# Editing a nanobody against a Roadblock/LAMTOR2 domain protein

The surface this nanobody covers is largely helical, with small hydrophobic side chains set among charged ones and polar loops along the edges. It belongs to a Roadblock/LAMTOR2 domain-containing protein from Chlorobiales. All structures and outcomes here are computed predictions, untested by experiment.

Target sequence: MATSNPVLSEKLKEFFTNLRKEVPDIMGLALVSSDGRIIEHDWRAQDMEPDKVGAIASTLLGFGKKTIEILSTGKFLQVLLQSTDATIGVYSAGPRLVLIVSMKQSGNVGILNLQSRKKAAEISVLFQNEEV

Starting nanobody: QVQLVETGGGLVQAGGSLRLSCVASGGSAIIESVGWFRQAPGKERDFVAGIDFREGVTYYQDSVKGRFTISRDNAKNTVYLQMNSLKPEDTAVYYCKAVYYPNRRSTDTTDVWGRGTLVTVSS

The two are predicted to dock like this:
């Protein structure tokens, strides 16, 4: 799996560091397999439960993709959820990988989406040949 | 179905350059991304460089940054890998791989590999 490859794990940590630099309001990051397994995370919240975050991230992406397909409104971009404290973005990082990002509610949603989609695309390209 | 053909491999002296081409064909499929990979004898197939068509993103393995450039020509359905300042350790069979949507309505992708092209860098 991707987490058992130390070179890829180190590269993923670099990706997360770089995404945080470009979107400073980020509160948490995780890369998840489509079956809900955490590949790598940098979730700084004290109460984070990785397995539950992984499961919900993959579920949200699946519903988002299906919704766009059923409604025939073009190509899927992301799922956005908002609460009083946070904006959560869920992005496809390839056919078997999901990037989930938590950002402060006051953060810039446009920058979050732009930078997270770019990072997810980089991850997707790097992991094209990786078994998950 | 998408089919990929690589060309441009060959023998080159260290410090030299080659340009690889990956030509895609196959009707109405929509290509999402193309990657270049290489496999040296006795080694695993390694990622070299990739280009994502959706976001316009390129990404390079550290060992080739600054020396290799991936680009595309939509009019010719071709992705290029320009390889400059070649080193003997770049010797490998180079493969292109495409990730694509089989039809316009699909939200799922599939992939295909090219047959590979040999690059030999002599000292």
């Amino acid at each position: 799996m991707a987490t058992s490859n130390p070179v890829l794990s180190e590269k993923l940590k670099e990706f997360f560091t770089n995404l945080r630099k470009e979107v400073p309001d980020i509160m948490g990051l995780a890369l998840v397999s489509s079956d809900g397994r955490i590949i790598e995370h940098d979730w700084r919240a004290q109460d984070m439960e990785p397995d539950k975050v992984g499961a919900i991230a993959s579920t949200l992406l699946g519903f988002g993709k299906k919704t766009i397909e059923i409604l025939s409104t073009g190509k899927f971009l992301q799922v956005l959820l908002q609460s009083t404290d946070a904006t959560i973005g869920v992005y496809s990082a390839g056919p078997r990988l999901v990037l989930i990002v938590s950002m402060k509610q006051s953060g810039n949603v446009g920058i979050l989406n732009l930078q997270s989609r770019k990072k997810a695309a980089e991850i997707s390209v790097l992991f094209q040949n990786e078994e998950v | 179905q998408v089919q990929l053909v690589e060309t441009g491999g060959g023998l080159v002296q260290a410090g030299g350059s080659l340009r690889l081409s990956c030509v895609a064909s196959g009707g109405s499929a929509i290509i999402e991304s193309v990657g270049w990979f290489r496999q040296a004898p006795g080694k695993e197939r390694d990622f070299v460089a990739g280009i994502d068509f959706r976001e316009g993103v390129t990404y390079y393995q550290d060992s080739v940054k600054g020396r290799f450039t991936i680009s595309r020509d939509n009019a010719k359905n071709t992705v290029y890998l320009q390889m400059n300042s070649l080193k003997p350790e770049d010797t490998a069979v180079y493969y292109c791989k495409a990730v694509y949507y089989p039809n316009r309505r699909s939200t799922d992708t599939t992939d295909v590999w090219g047959r590979g092209t040999l690059v030999t860098v002599s000292s």

Residues are numbered sequentially along each chain, without an antibody numbering scheme. Every edit is in the nanobody, and each variant is built on and compared with the best design so far.

## 1. Arg54Leu and Tyr59Phe

Does predicted binding go up, down or stay flat after Arg54Leu and Tyr59Phe? Down.

Both positions are in CDR2. Arg54 has no consistent contact, while Tyr59 hydrogen-bonds to the target's Lys11 and rests against its Phe15, Glu122 and Leu126. The edits remove a charge and a hydroxyl, and the variant cannot be placed reliably on the target. Neither edit can be singled out, and both are dropped.

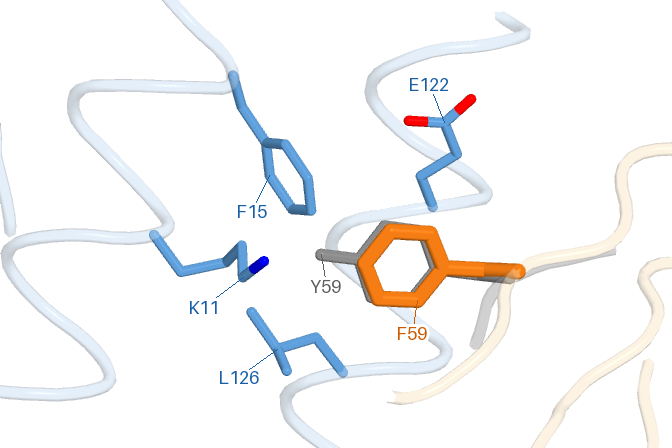
Tyr59Phe near the target's Lys11, Phe15, Glu122 and Leu126, with the old side chain gray, the new one orange and target residues blue. In every panel, a dashed line is a polar contact in that particular model; the text goes by what most predictions agree on, which may be fewer bonds.

## 2. Arg54His

How does Arg54His look for binding? Very poor, with a large predicted decline.

Histidine is shorter than arginine and mostly uncharged, and the variant has no dependable pose. Since Arg54 has no regular partner on the target, the contacts do not explain the loss. Arginine stays.

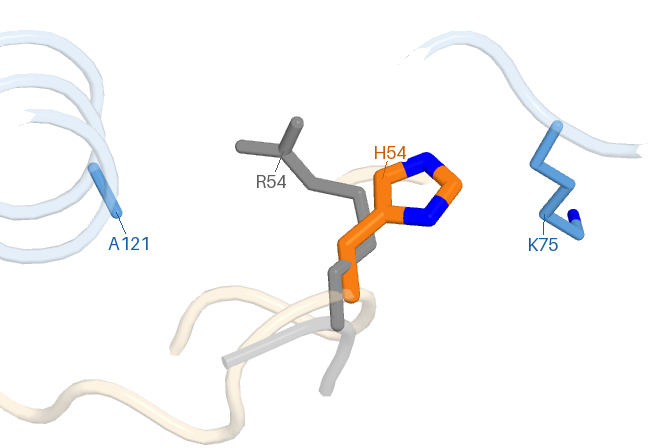
Arg54His with the target's Lys75 and Ala121.

## 3. Glu55Met and Arg105Tyr

Would Glu55Met with Arg105Tyr hurt how this binder sticks? Yes, the pair is predicted to hurt badly.

Glu55 in CDR2 forms a salt bridge with the target's Arg117 and touches its Ala121. Arg105 in CDR3 hydrogen-bonds to the target's Ser72. With both replaced, no clear pose emerges. Methionine cannot make the salt bridge, a plausible cause, though the tyrosine may also matter. Neither is kept.

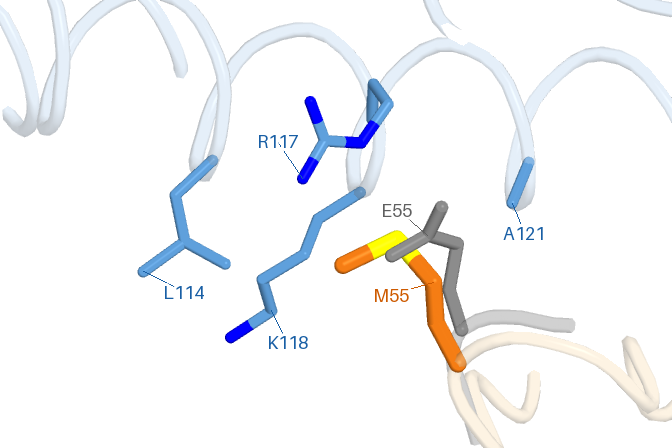
Glu55Met beside the target's Arg117, Lys118 and Ala121.

## 4. Tyr59Val

By best estimate, does Tyr59Val strengthen, weaken or preserve binding? It is predicted to strengthen it greatly.

Valine gives up the tyrosine's contacts with the target's Lys11 and Phe15, keeps those with Glu122 and Leu126, and adds Val125. The nanobody's Glu55 also comes to rest on the target's Lys118. A compact hydrophobic side chain probably lets CDR2 sit more snugly on this helix, and the hydrogen bond to Lys11 appears dispensable. This becomes the best design so far.

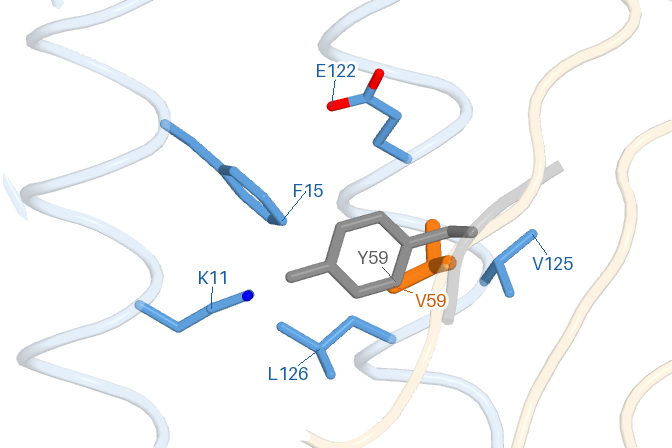
Tyr59Val among the target's Lys11, Phe15, Glu122, Val125 and Leu126.

## 5. Gly50Trp

Is the Gly50Trp variant better, worse or the same for binding? Far worse, by prediction.

Gly50 in CDR2 only grazes the target's Val125. With tryptophan there, the binder has no settled placement. Such light contact need not mean spare room, and the large ring probably crowds the helix. Glycine stays.

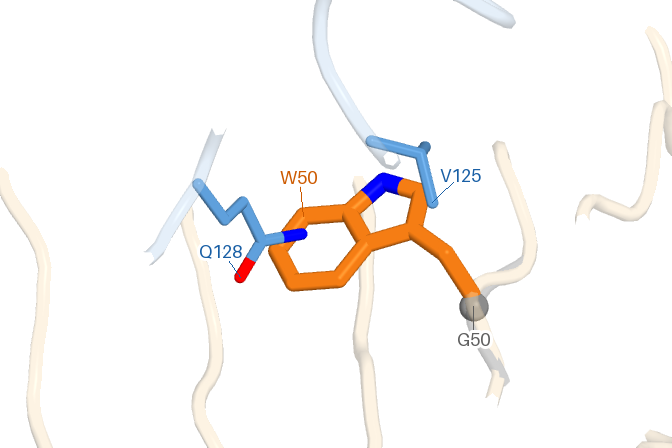
Gly50Trp, laid onto the earlier design's pose, near the target's Val125 and Gln128.

## 6. Ser33Tyr

Up, down or flat: predicted binding after Ser33Tyr? Sharply down.

Ser33 in CDR1 hydrogen-bonds to the target's Gln128. Tyrosine instead lies against Gln128 and Val125. Meanwhile the nanobody's Phe47, Glu55 and Val99 lose contact with the target's Leu126, Lys118 and Gln128, respectively. The ring seems to gain local contact by displacing the wider interface, and the edit is discarded.

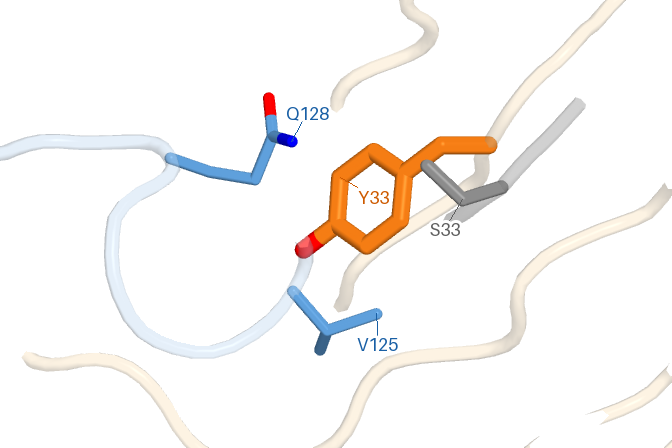
Ser33Tyr beside the target's Val125 and Gln128.

## 7. Thr107Val and Asp108Glu

How do Thr107Val and Asp108Glu look for binding? Promising: predicted binding improves.

In CDR3, Thr107 touches the target's Ile68 and Glu69, whereas valine touches its Lys65 and Glu69. Glu108 keeps the salt bridge that Asp108 makes with that same lysine. The nanobody's Asn103 also gains a backbone hydrogen bond with the target's Lys75.

Valine may suit the nonpolar stems of these charged residues, and the longer acid may let the loop settle. The credit cannot be divided, and both edits enter the best design so far.

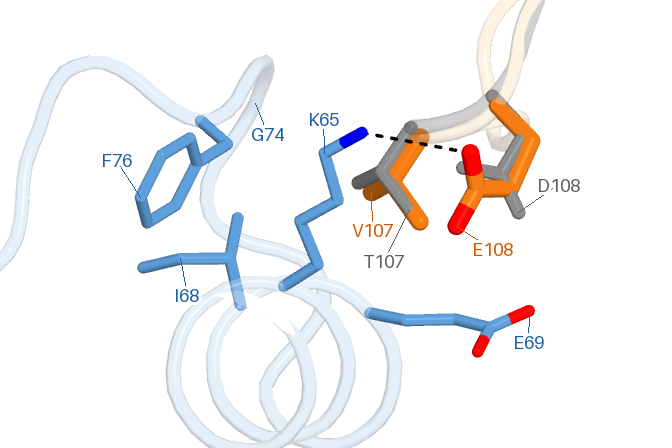
Thr107Val and Asp108Glu near the target's Lys65, Ile68 and Glu69.

## 8. Glu55Asp

Would Glu55Asp hurt the binder's hold? Yes, severely, according to the prediction.

Glu55 lies along the target's Arg117, Lys118 and Ala121, pairing its charge with the arginine. Aspartate has the same charge but is one carbon shorter, and the variant finds no reliable pose. This suggests that the position needs reach as well as charge. Glutamate stays.

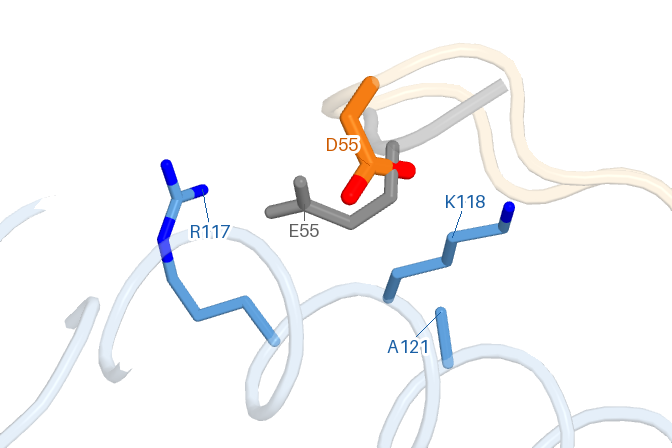
Glu55Asp with the target's Arg117, Lys118 and Ala121.

## 9. Tyr101His

Is Tyr101His likely to strengthen, weaken or preserve binding? Weaken it, by this estimate.

Tyr101 in CDR3 leans on the target's Lys75, while histidine keeps no lasting contact. The backbone hydrogen bonds from the nanobody's Asn103 and Ser106 to Lys75 vanish, as does Glu108's salt bridge. The larger ring may brace the whole loop against the lysine. Tyrosine is retained.

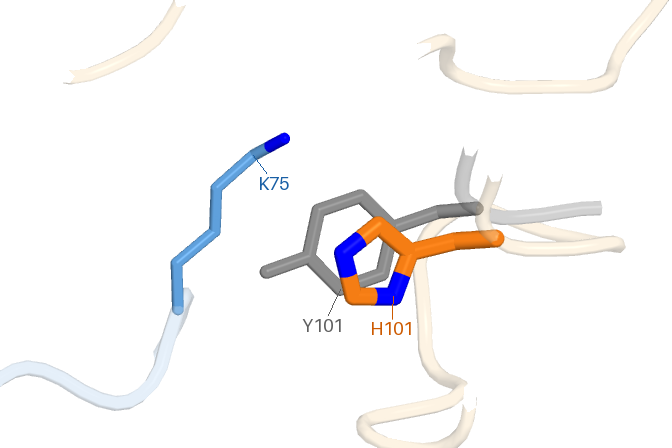
Tyr101His next to the target's Lys75.

## 10. Val107His

Is Val107His better, worse or the same as the best design so far? About the same in predicted binding.

Histidine keeps valine's contact with the target's Glu69 but loses its Lys65. The nanobody's Ser33 and Asn103 lose their hydrogen bonds, Glu108 loses its salt bridge, and Asp62 approaches the like-charged Glu14 of the target. The contacts do not explain why this costs so little. With no gain, valine stays.

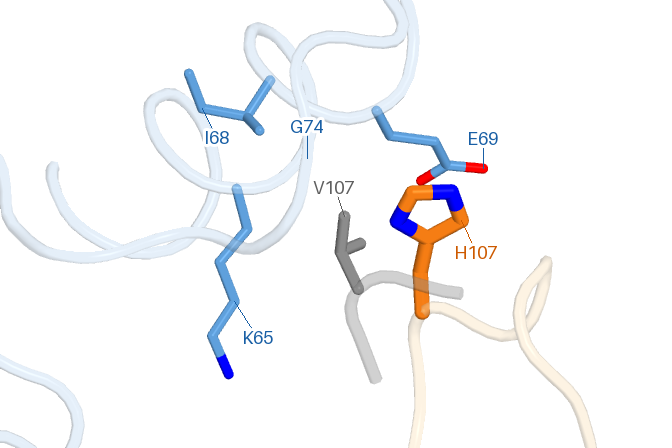
Val107His near the target's Lys65, Ile68 and Glu69.

## 11. Tyr101Ile

Does computed binding rise, fall or hold after Tyr101Ile? It falls.

Isoleucine fails to keep tyrosine's contact with the target's Lys75, and the nanobody's Asn103 and Arg104 lose their backbone hydrogen bonds there. Its Val59 leaves the target's Leu126, and its Lys97 nears the like-charged Arg96. New contacts from framework Arg45 to the target's Asn129 do not compensate. Hydrophobicity alone seems unable to replace the broad tyrosine ring, which stays.

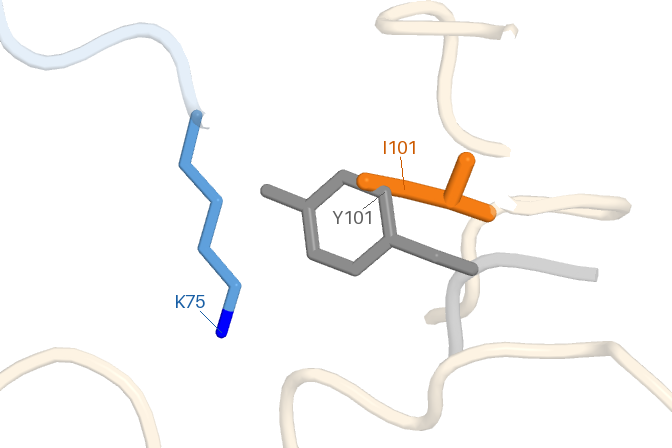
Tyr101Ile next to the target's Lys75.

## 12. Asp52Tyr

What is the outlook for binding with Asp52Tyr? Poor; it is predicted to deteriorate steeply.

Asp52 in CDR2 touches the target's Ala121. Tyrosine reaches Val125 as well, and the nanobody's Arg54 meets the target's Leu77. However, the nanobody's Glu55 comes off Ala121 and its Val99 comes off Gln128. Added bulk probably disturbs a close fit along the helix, so aspartate stays.

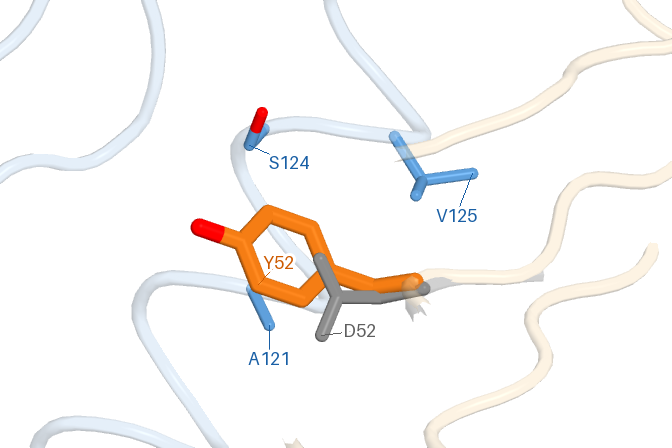
Asp52Tyr beside the target's Ala121, Ser124 and Val125.

## 13. Ile51Met

Would Ile51Met hurt binding? No real effect is predicted.

Both isoleucine and methionine at this CDR2 position merely brush the target's Val125. The side chain probably serves the nanobody's own fold, where either hydrophobic residue could do. The edit is not adopted.

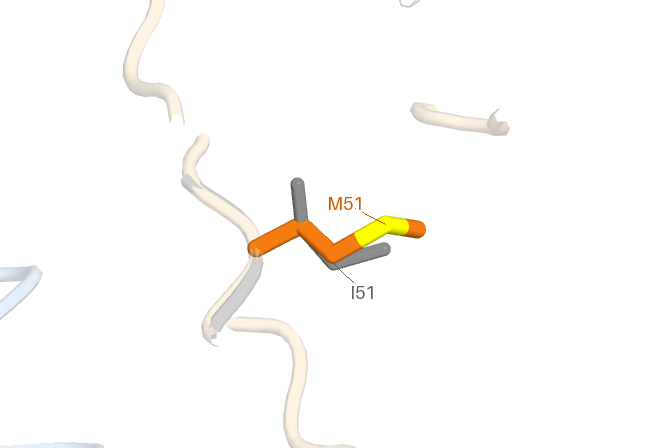
Ile51Met, with no target residue close enough to be drawn.

## 14. Gly35Ser

Should Gly35Ser strengthen, weaken or preserve binding? Strengthen it, by this estimate.

Gly35 in CDR1 hardly reaches the target's Gln128, but serine hydrogen-bonds to it. The nanobody's Lys97 trades a bond with the Gln128 backbone for hydrogen bonds to Gln128 and neighboring Asn129. Its Ser33 and Val99 let go of Gln128. A small hydroxyl seems to organize a more favorable polar network without crowding. This becomes the best design so far.

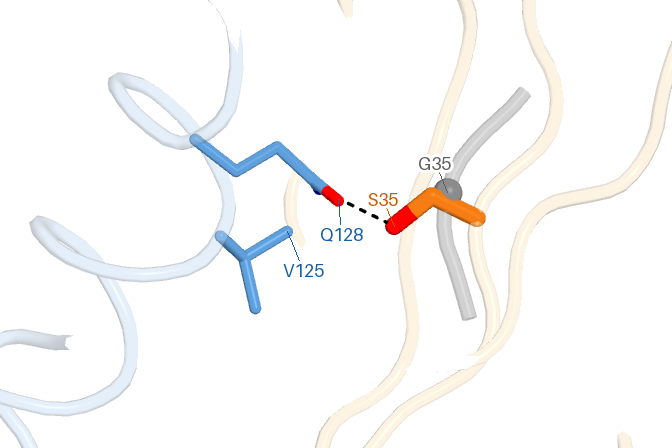
Gly35Ser with the target's Val125 and Gln128.

## 15. Ser33Pro

Is the Ser33Pro variant better, worse or the same for binding? Much worse, by prediction.

Ser33 now only skims the target's Val125. Proline presses on it more fully, but the nanobody's Asp52 loses the target's Ala121, and its Glu55 no longer lies against Arg117 and Lys118. As with tyrosine here, extra contact at Val125 seems to unseat CDR2, and proline may also constrain the backbone. Serine stays.

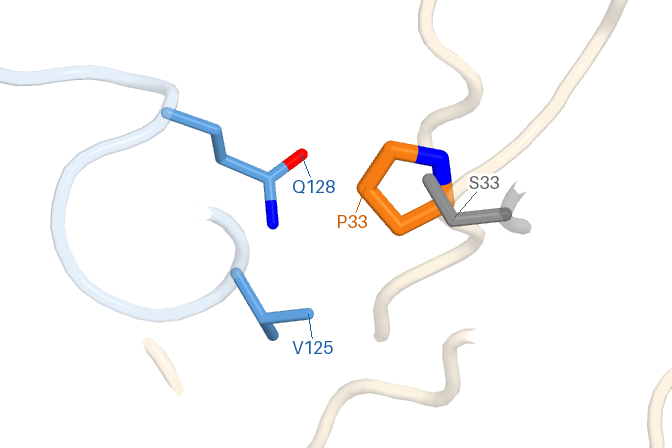
Ser33Pro beside the target's Val125 and Gln128.

## What this target wants from a binder

The best design overall is variant 14, carrying Gly35Ser, Tyr59Val, Thr107Val and Asp108Glu. It is predicted to bind far better than the start, with a confidently modelled interface.

Final nanobody: QVQLVETGGGLVQAGGSLRLSCVASGGSAIIESVSWFRQAPGKERDFVAGIDFREGVTVYQDSVKGRFTISRDNAKNTVYLQMNSLKPEDTAVYYCKAVYYPNRRSVETTDVWGRGTLVTVSS

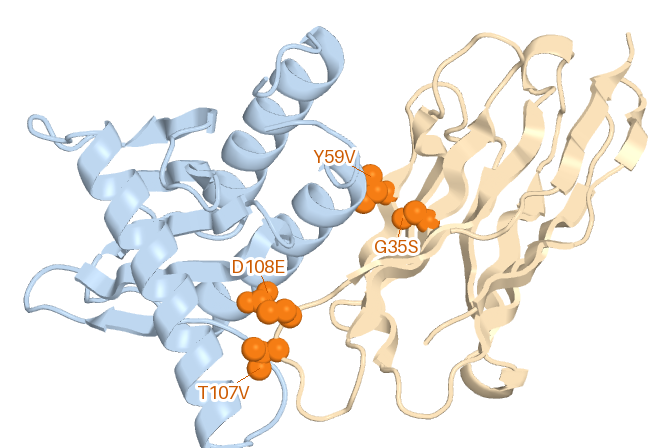
The final complex, with the target pale blue, the binder pale orange and side chains that differ from the start as orange spheres.

Along the target's helix from Arg117 to Leu126, the predictions favor a close fit. The nanobody's Phe47, Val57 and Val59 supply hydrophobic contact, with compact valine much preferred to tyrosine at 59. Its position 55 appears to need glutamate's length and charge to meet Arg117.

At the target's Gln128 and Asn129, they favor hydrogen bonds from the nanobody's Ser35 and Lys97, flanked by its aromatic Phe37 and Trp113. At the target's Lys75, they favor tyrosine at binder position 101, which seems to support CDR3's backbone hydrogen bonds. Val107 with Glu108 suits the target's Lys65 and Glu69, although 107 also tolerates histidine.

The predictions argue against bulky rings at nanobody positions 33, 50 and 52, proline at 33, histidine at 54, a shorter acid at 55, and histidine or isoleucine at 101. A new local contact is seldom favored when it pulls other residues off the target.